Redesigning a small binder against a Solirubrobacterales transcriptional repressor

The target is a transcriptional repressor from Solirubrobacterales, possibly just one domain of it, with this sequence: MAHMAHEGWLEHANAVLRGAGLRASAGRSAVVELLGRQSCLLTAQEIADRLRETHSAGSTATVYRALETLHELGLVRRFDSGEGVARYEPVDPSGDHHHHVVMEDSGDVVPFEDPELERAIEGLGERLGLVVTSHDIILRARPALDSG
The binder is a 94-residue minibinder, which began as: GFKLPGIEIEPIFPNFENPEEVEVFVLKDEKGDINIFVEYEYADIKSIEVKDNKVIVYYDGGDAVAIKFASEKIVDVEVVEEDENSVHIRLKLR

Structure prediction before any mutation:
């Protein structure tokens, strides 16, 4: 599934922020605009590196604060991929659910969806007598190559 | 970086002791529009003006941030969102 670009998530994010009554912030607005242009997981540092400013004081702290607010409002998802480094991505307003593969050879993070996996998770919930309310799956993998 | 060719930011800070406290972020979006985000926590925005091919953000007390472009002309300007001390401006260059 190709992620909807910029416009859908940005419109959603701006509506949620207005509904929360939050004061507008140049730093948070810049983070929101940047995230609406991306479809991949970024660390807070990668986000900060992509946001250049005329004065650098406080820009890293601004990014962390913005991401915390966006996460508390459900606008971004935070993944701890191990090694103590969190990555962030926009939460699709359509409710589409996807998972990620971390490629061990490159560090790339590749999204995927698998309806068969989703059905298996639902089936597991039924067998356990549970209603599964959420799940997050991160695979760690390398290409299936014999000579690398 | 987000530093764009031809973008020159010339803050005008009469009587400012520490002008580095003004934060300006600049992004070019996928439509080619320039997005400018300006914030200064210690004063409220009084007005925003386009004059002499500059976008000028005036603060209470007479301080201003002017954003000038070296060779391109500002053809459209939109205030996308404004609060008491921050603003998001979107513009096109010709």
């Amino acid at each position: 599934m190709a992620h909807m670009a910029h416009e859908g998530w940005l419109e959603h994010a701006n509506a949620v922020l207005r509904g929360a009554g939050l004061r507008a912030s140049a730093g948070r607005s810049a983070v929101v605009e940047l995230l609406g242009r991306q479809s991949c997981l970024l660390t807070a540092q990668e986000i900060a590196d992509r946001l250049r400013e005329t004065h650098s004081a406080g820009s890293t702290a601004t990014v962390y604060r913005a991401l915390e607010t966006l996460h508390e409002l459900g606008l971004v998802r935070r993944f701890d991929s191990g090694e103590g480094v969190a990555r962030y991505e926009p939460v699709d307003p359509s409710g589409d659910h996807h998972h990620h593969v971390v490629m061990e050879d490159s560090g790339d993070v590749v999204p995927f969806e698998d309806p068969e996996l989703e059905r298996a998770i639902e089936g597991l919930g039924e067998r356990l007598g549970l209603v599964v309310t959420s799940h997050d799956i991160i695979l760690r993998a390398r290409p299936a190559l014999d000579s690398g | 970086g987000f530093k764009l060719p031809g973008i020159e930011i010339e803050p005008i800070f009469p009587n400012f002791e520490n002008p580095e406290e003004v934060e300006v972020f600049v992004l070019k979006d996928e439509k080619g529009d320039i997005n400018i985000f300006v914030e200064y926590e210690y004063a409220d925005i009084k007005s925003i003006e386009v004059k002499d091919n500059k976008v000028i953000v005036y603060y209470d007390g007479g301080d201003a941030v002017a954003i000038k472009f070296a060779s391109e002309k500002i053809v459209d300007v939109e205030v996308v969102e404004e609060d008491e001390n921050s603003v998001h401006i979107r513009l096109k260059l010709r």

The site on the target combines a helical stretch with nearby loops. The helical residues A26, G27, S29 and A30 offer a small, shallow surface, with E33, L34 and R37 further along. Around them lie A24 and S25, the loop residues Q38 to C40, and a second loop running from L51 to H55. The site is therefore partly greasy and partly charged, with E33 and E53 negative and R37, R50 and R52 positive.

The starting binder met this surface mostly with its strands 3 and 4. Its F25 and F37 lay against the small helical residues, its L27 touched E33 and L51, and its V24 paired backbone to backbone with T54. At the edges, the binder's E39 and D83 hydrogen-bonded to the backbone of A26 and A24, and its R90 formed a salt bridge with E33. Every structure and every verdict on binding below was computed; none was measured at the bench.

1. The first candidate carried V24→M plus E30→D, and its predicted grip on the target was tighter than before. V24, on strand 3, had packed against T54 and shared a backbone hydrogen bond with it. M24 kept the packing, but the hydrogen bond was no longer seen. Residue 30, in the loop after that strand, made only slight contact with R37 either way. Nearby, the binder's D29 now packed against R37, while its I9 lost touch with T54. Methionine's longer, flexible side chain may suit T54 better, but the contacts are mixed and do not settle the matter. This became the best design so far.

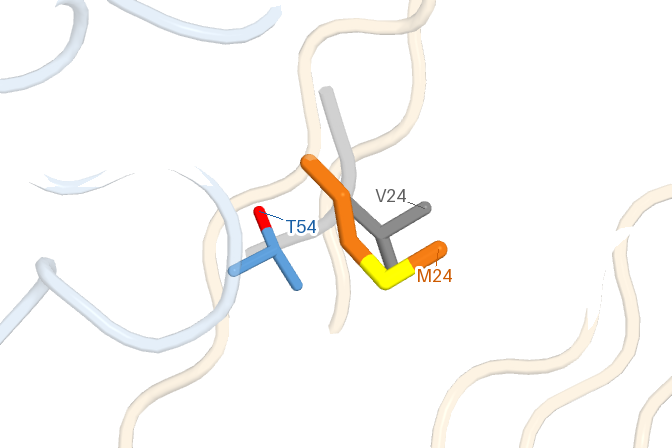
Close-up of V24→M beside target residue T54, with the old side chain in gray, the new one in orange and the target in blue. These views use one predicted model apiece and draw its polar contacts as dashes; the text follows the consensus of the predictions, so the two can differ.

2. Carrying M24→A plus R90→M, the binder was predicted to form a weaker interaction than that of the best design so far, which stayed in place. M24 had packed on T54, and A24 only brushed T54 and H55. R90, on strand 9, had paired with the target's E33 while sitting near the like-charged R37; M90 made no steady contact. The binder's F2 picked up H55 and the backbone of its K28 bonded to R37, but D29 lost its packing on R37. The likely cost was side-chain reach at one position, charge at the other, or both.

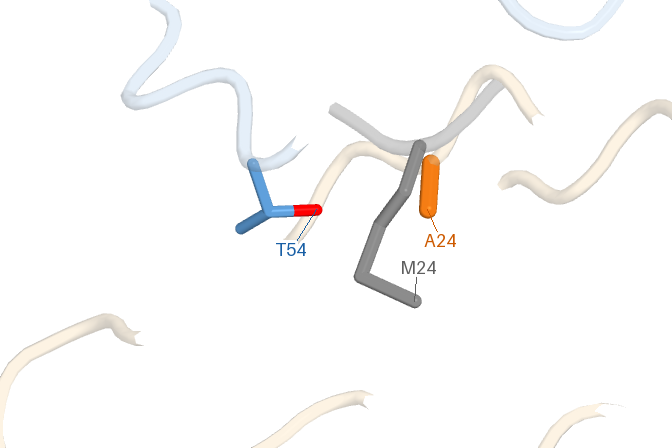
Close-up of M24→A beside target residue T54.

3. Next came E23→M, F25→I, D29→N and F37→D together. Against the target, this candidate was predicted to perform far worse than the best design so far, which was kept. E23 had hydrogen-bonded to T62, F25 had covered A26, G27, A30, L51 and S59, D29 had sat between E33 and R37, and F37 had lain on A26, S29, A30 and E33. The model of the variant settled on no definite pose, so there are no new contacts to compare. A plausible reason is that a charged aspartate replaced an aromatic ring on a largely nonpolar patch, though four changes at once leave the blame shared.

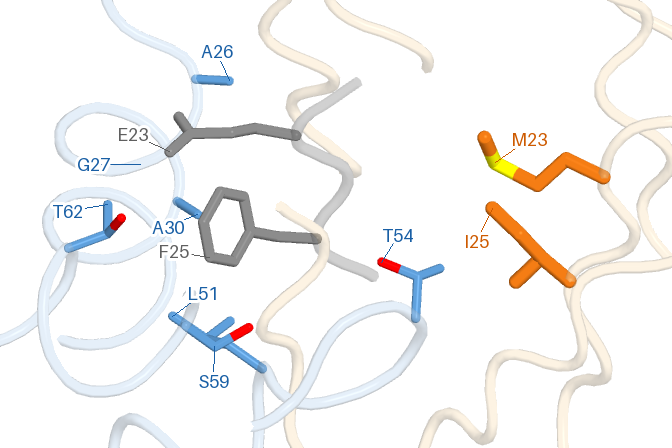
Close-up of F25→I and E23→M, laid onto the earlier design's pose, with target residues A26, G27, A30, L51, T54, S59 and T62.

4. The fourth candidate paired N35→D with N85→I, and it was predicted to bind the target about the same. The best design so far was not replaced. N35, on strand 4, had touched E33 lightly; D35 gained a salt bridge with R37 but also sat close to the like-charged E33. Residue 85, in a loop, went from a faint contact with R23 to a faint one with A24. The binder's D83 lost its hydrogen bond to the backbone of A24. The new attraction and the new repulsion may roughly have cancelled.

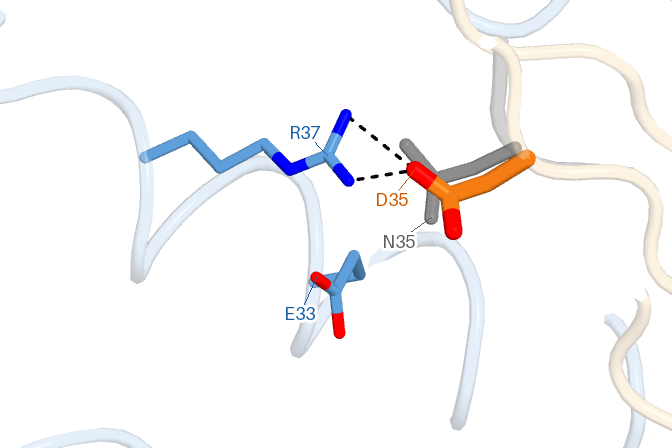
Close-up of N35→D near target residues E33 and R37.

5. With D30→E plus E39→F applied, binding was presumably much reduced, and the best design so far was carried on. D30 had made slight contact with R37. E39, on strand 4, had formed a salt bridge with R23, and its side chain had hydrogen-bonded to the backbone of A26. No reliable pose emerged for the variant. Since D30→E merely restored the starting residue, E39→F is the likelier culprit: phenylalanine has neither the charge nor the hydrogen-bonding ability of glutamate. The pair was not separated, however.

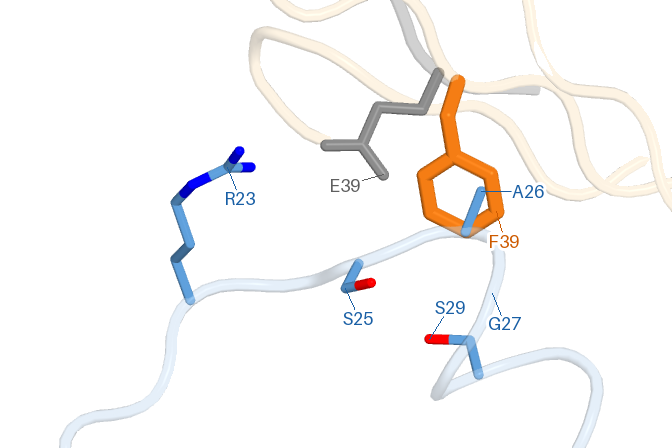
Close-up of E39→F, laid onto the earlier design's pose, with target residues R23, S25, A26, G27 and S29.

6. The candidate with K3→Y, F25→I, V26→K and R90→Q had a predicted grip on the target far looser than before, so the best design so far remained. K3 had only grazed E53, and V26 had made no steady side-chain contact. F25 had spread over A26, G27, A30, L51 and S59, and R90 had paired with E33. The variant's placement was too uncertain to read contacts from. Isoleucine lacks the flat aromatic ring, and glutamine lacks arginine's charge; either loss could have contributed, and the other two substitutions cannot be excluded.

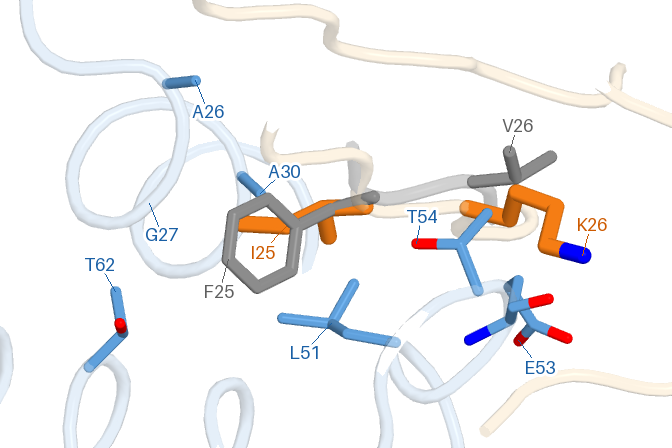
Close-up of F25→I and V26→K, laid onto the earlier design's pose, with target residues A26, G27, A30, L51, E53, T54 and T62.

7. Carrying E20→Q plus E23→A, the binder was predicted to interact with the target more weakly than the best design so far, which held its place. Q20, in a loop, now packed on H55, where E20 had made only slight contact. On strand 3, E23 had hydrogen-bonded to T62, and A23 reached nothing steadily. Alanine cannot make a side-chain hydrogen bond, so that loss probably outweighed the extra packing on H55.

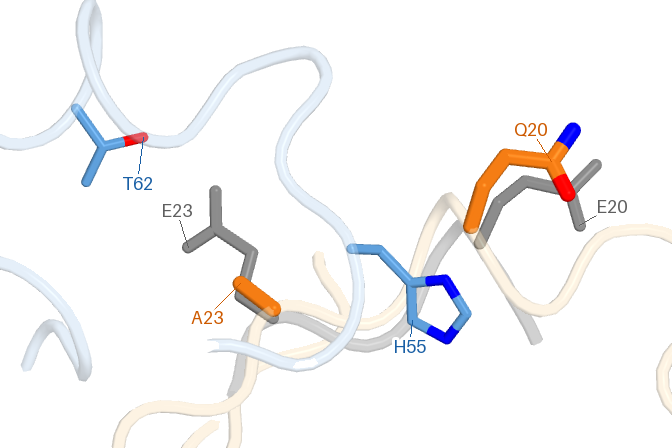
Close-up of E23→A and E20→Q near target residues H55 and T62.

8. The eighth candidate combined E23→K with L27→V. Against the target it was predicted to perform far worse than the best design so far, which did not change. E23 had bonded to T62, and L27, in the middle of strand 3, had packed on L34 and L51. The variant was not placed with any confidence. Valine is smaller than leucine and would probably fill the space beside L34 and L51 less well, but the charge reversal at position 23 came along with it.

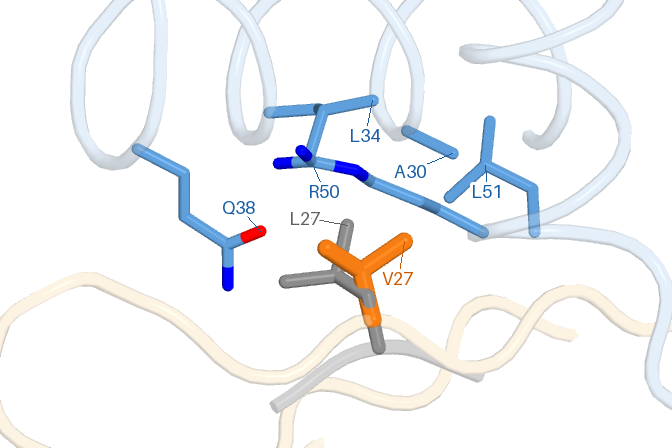
Close-up of L27→V, laid onto the earlier design's pose, with target residues A30, L34, Q38, R50 and L51.

9. K3→L, L4→E, F25→L and F37→Y were tried together, and this candidate was predicted to bind the target much worse. The best design so far stayed. K3 had touched E53 lightly, and L4 had not steadily met the target. The two phenylalanines had covered the small helical residues, F25 also reaching L51 and S59 and F37 also reaching E33. Again, the modelled complex had no dependable arrangement. Leucine lacks an aromatic ring, and tyrosine brings a polar hydroxyl to a mostly nonpolar patch; either might have hurt, but neither was tested alone.

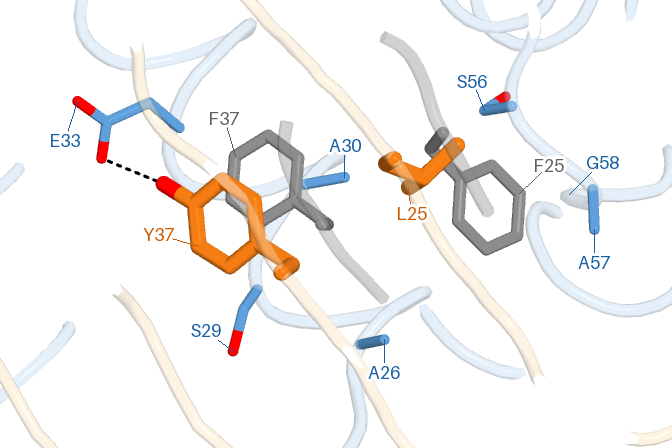
Close-up of F25→L and F37→Y with target residues A26, S29, A30, E33, S56, A57 and G58.

10. With E20→I, V22→I, D29→N and K31→F applied, binding was presumably far weaker, and the best design so far was retained. E20 and V22 had brushed H55, and K31 had made no steady contact. D29 had packed on R37 while lying near the like-charged E33. The variant's pose could not be trusted. Asparagine removes the negative charge facing R37, which may have mattered, but the other three changes are equally open to suspicion.

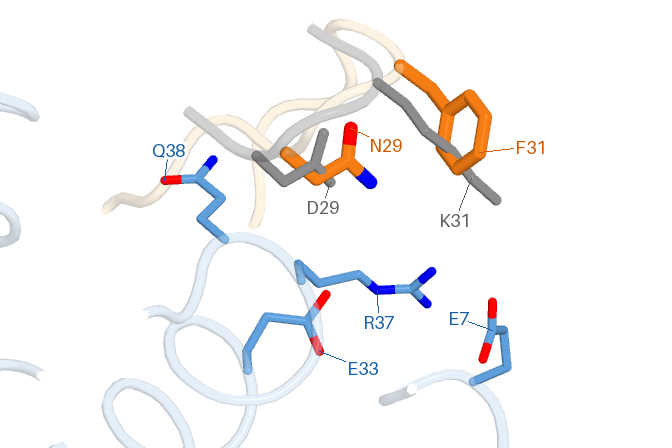
Close-up of D29→N and K31→F with target residues E7, E33, R37 and Q38.

11. The candidate with E39→D plus D83→N had a predicted grip on the target looser than before, and the best design so far was kept. D39 still hydrogen-bonded to the backbone of A26 and packed on that residue, but the salt bridge from E39 to R23 was gone. N83, on strand 8, still packed on A24 without the hydrogen bond that D83 had made to its backbone. Aspartate is shorter than glutamate, which may explain the lost contact with R23.

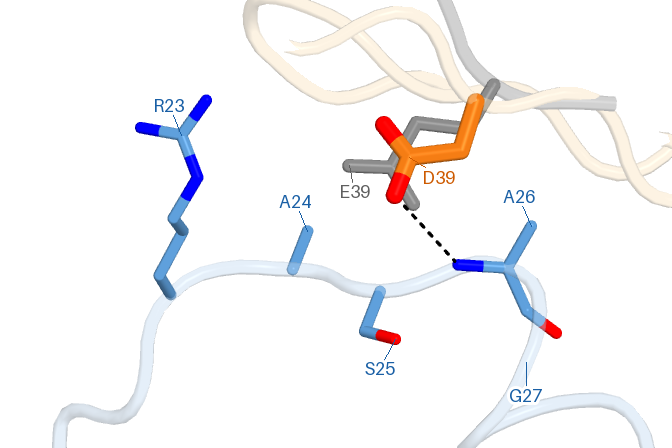
Close-up of E39→D with target residues R23, A24, S25, A26 and G27.

12. Carrying L27→V plus N35→Q, the binder was predicted to form a far weaker interaction than that of the best design so far, which went forward unchanged. L27 had packed on L34 and L51, while N35 had barely met E33. The model offered no firm pose. Valine's smaller side chain is again a reasonable suspect, as in candidate 8, though here too it had a partner.

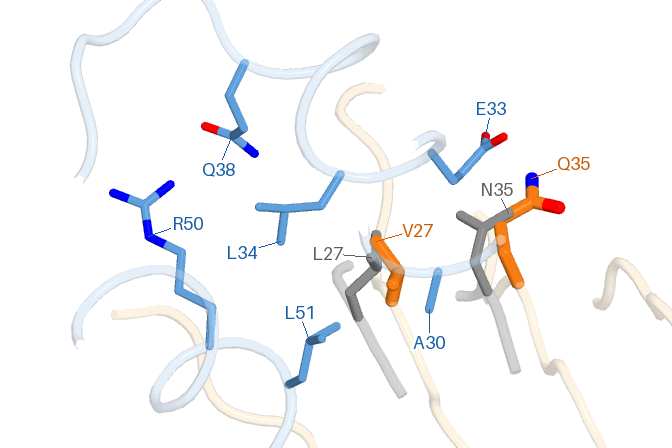
Close-up of L27→V and N35→Q with target residues A30, E33, L34, Q38, R50 and L51.

13. F2→E, E23→S, F25→R and D83→R made up the next candidate. Against the target it was predicted to perform far worse than the best design so far, which survived. F2, on strand 1, had packed on E53 and T54; E23 had bonded to T62; F25 had covered the small helical residues and L51; and D83 had bonded to the backbone of A24. None of these had a trustworthy counterpart in the variant. Replacing F2 with a negative residue beside E53, and F25 with a charged one on a greasy surface, probably both worked against binding.

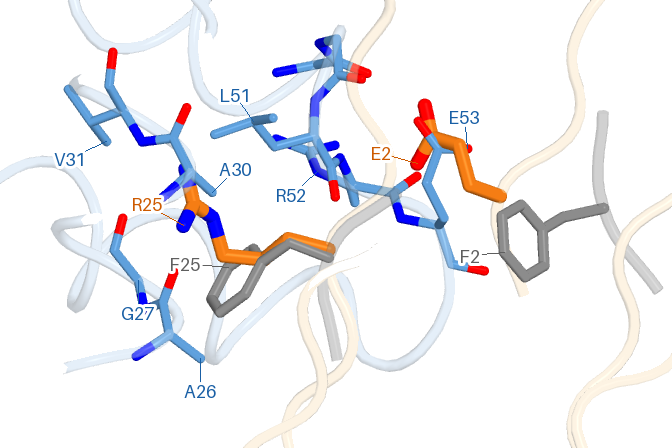
Close-up of F25→R and F2→E, laid onto the earlier design's pose, with target residues A26, G27, A30, V31, D49, R50, L51, R52 and E53.

14. The candidate with L27→F, K31→Y, A70→P and S86→F was predicted to bind the target far better, and it became the best design so far. L27 had packed on L34 and L51; F27 kept both and added A30 and E33. Y31 packed on R37, where K31 had made no steady contact. F86, on strand 9, packed on S25, A26 and S29, which S86 had only skimmed. Residue 70 met the target neither before nor after. The backbone of V22 gained hydrogen bonds to T54 and H55, and that of D30 one to R37, whereas D83 lost its contacts with A24. Three added aromatic rings covering more of the target is the likeliest reason, but their shares cannot be told apart.

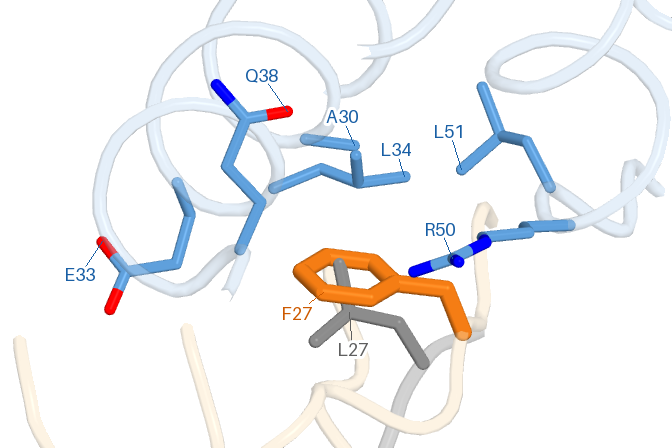
Close-up of L27→F with target residues A30, E33, L34, Q38, R50 and L51.

15. With F27→Y plus D33→N applied, binding was presumably greatly reduced, and the design from candidate 14 remained the best. Y27 still packed on E33, L34 and L51 and hydrogen-bonded to the backbone of E33 and L34, but it lost A30. D33, on strand 4, had held a salt bridge with R37, and N33 made no steady contact. D30 also lost its backbone bond to R37 and its packing on Q38 and S39. Losing the negative charge opposite R37 may have been costly, though the tyrosine may share the blame.

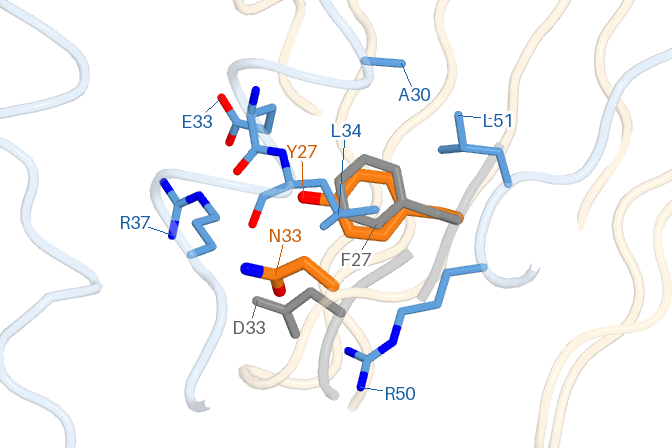
Close-up of F27→Y and D33→N with target residues A30, E33, L34, R37, R50 and L51.

The best design overall was therefore candidate 14, predicted to bind far better than the starting binder: GFKLPGIEIEPIFPNFENPEEVEMFVFKDDYGDINIFVEYEYADIKSIEVKDNKVIVYYDGGDAVAIKFPSEKIVDVEVVEEDENFVHIRLKLR

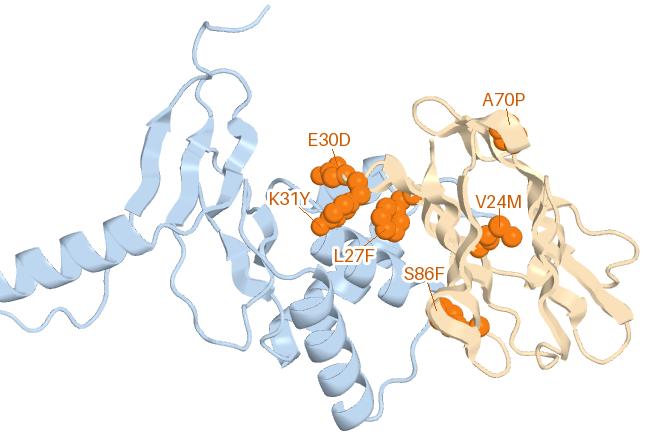
The whole final complex, with the target in pale blue, the binder in pale orange and the side chains that differ from the start as orange spheres.

The predictions favor a binder that lays aromatic side chains over the target's small helical surface. Positions 25 and 37 held phenylalanine throughout, and every set of changes that replaced either one fared far worse. Position 27 favored phenylalanine over leucine, valine or tyrosine, always in company with other changes. Phenylalanine at 86 and tyrosine at 31 arrived with the winning set, so their separate value is unknown; phenylalanine at 31 appeared only in a failing one. Methionine at 24 looked better than valine or alanine.

Around that greasy center, the target seems to want matched charge: negative residues at 29, 30 and 33 near R37, and arginine at 90 for E33. Glutamate at 39, bonding to the backbone of A26, and at 23 also looked worth keeping. D83 seems less essential, since the best design lost its contact with A24. What to avoid, on these predictions, is charge in place of the central phenylalanines, smaller side chains at 24 or 27, and the loss of charges that face an opposite partner. Most of these substitutions were tested in groups, so single changes would be the natural next check.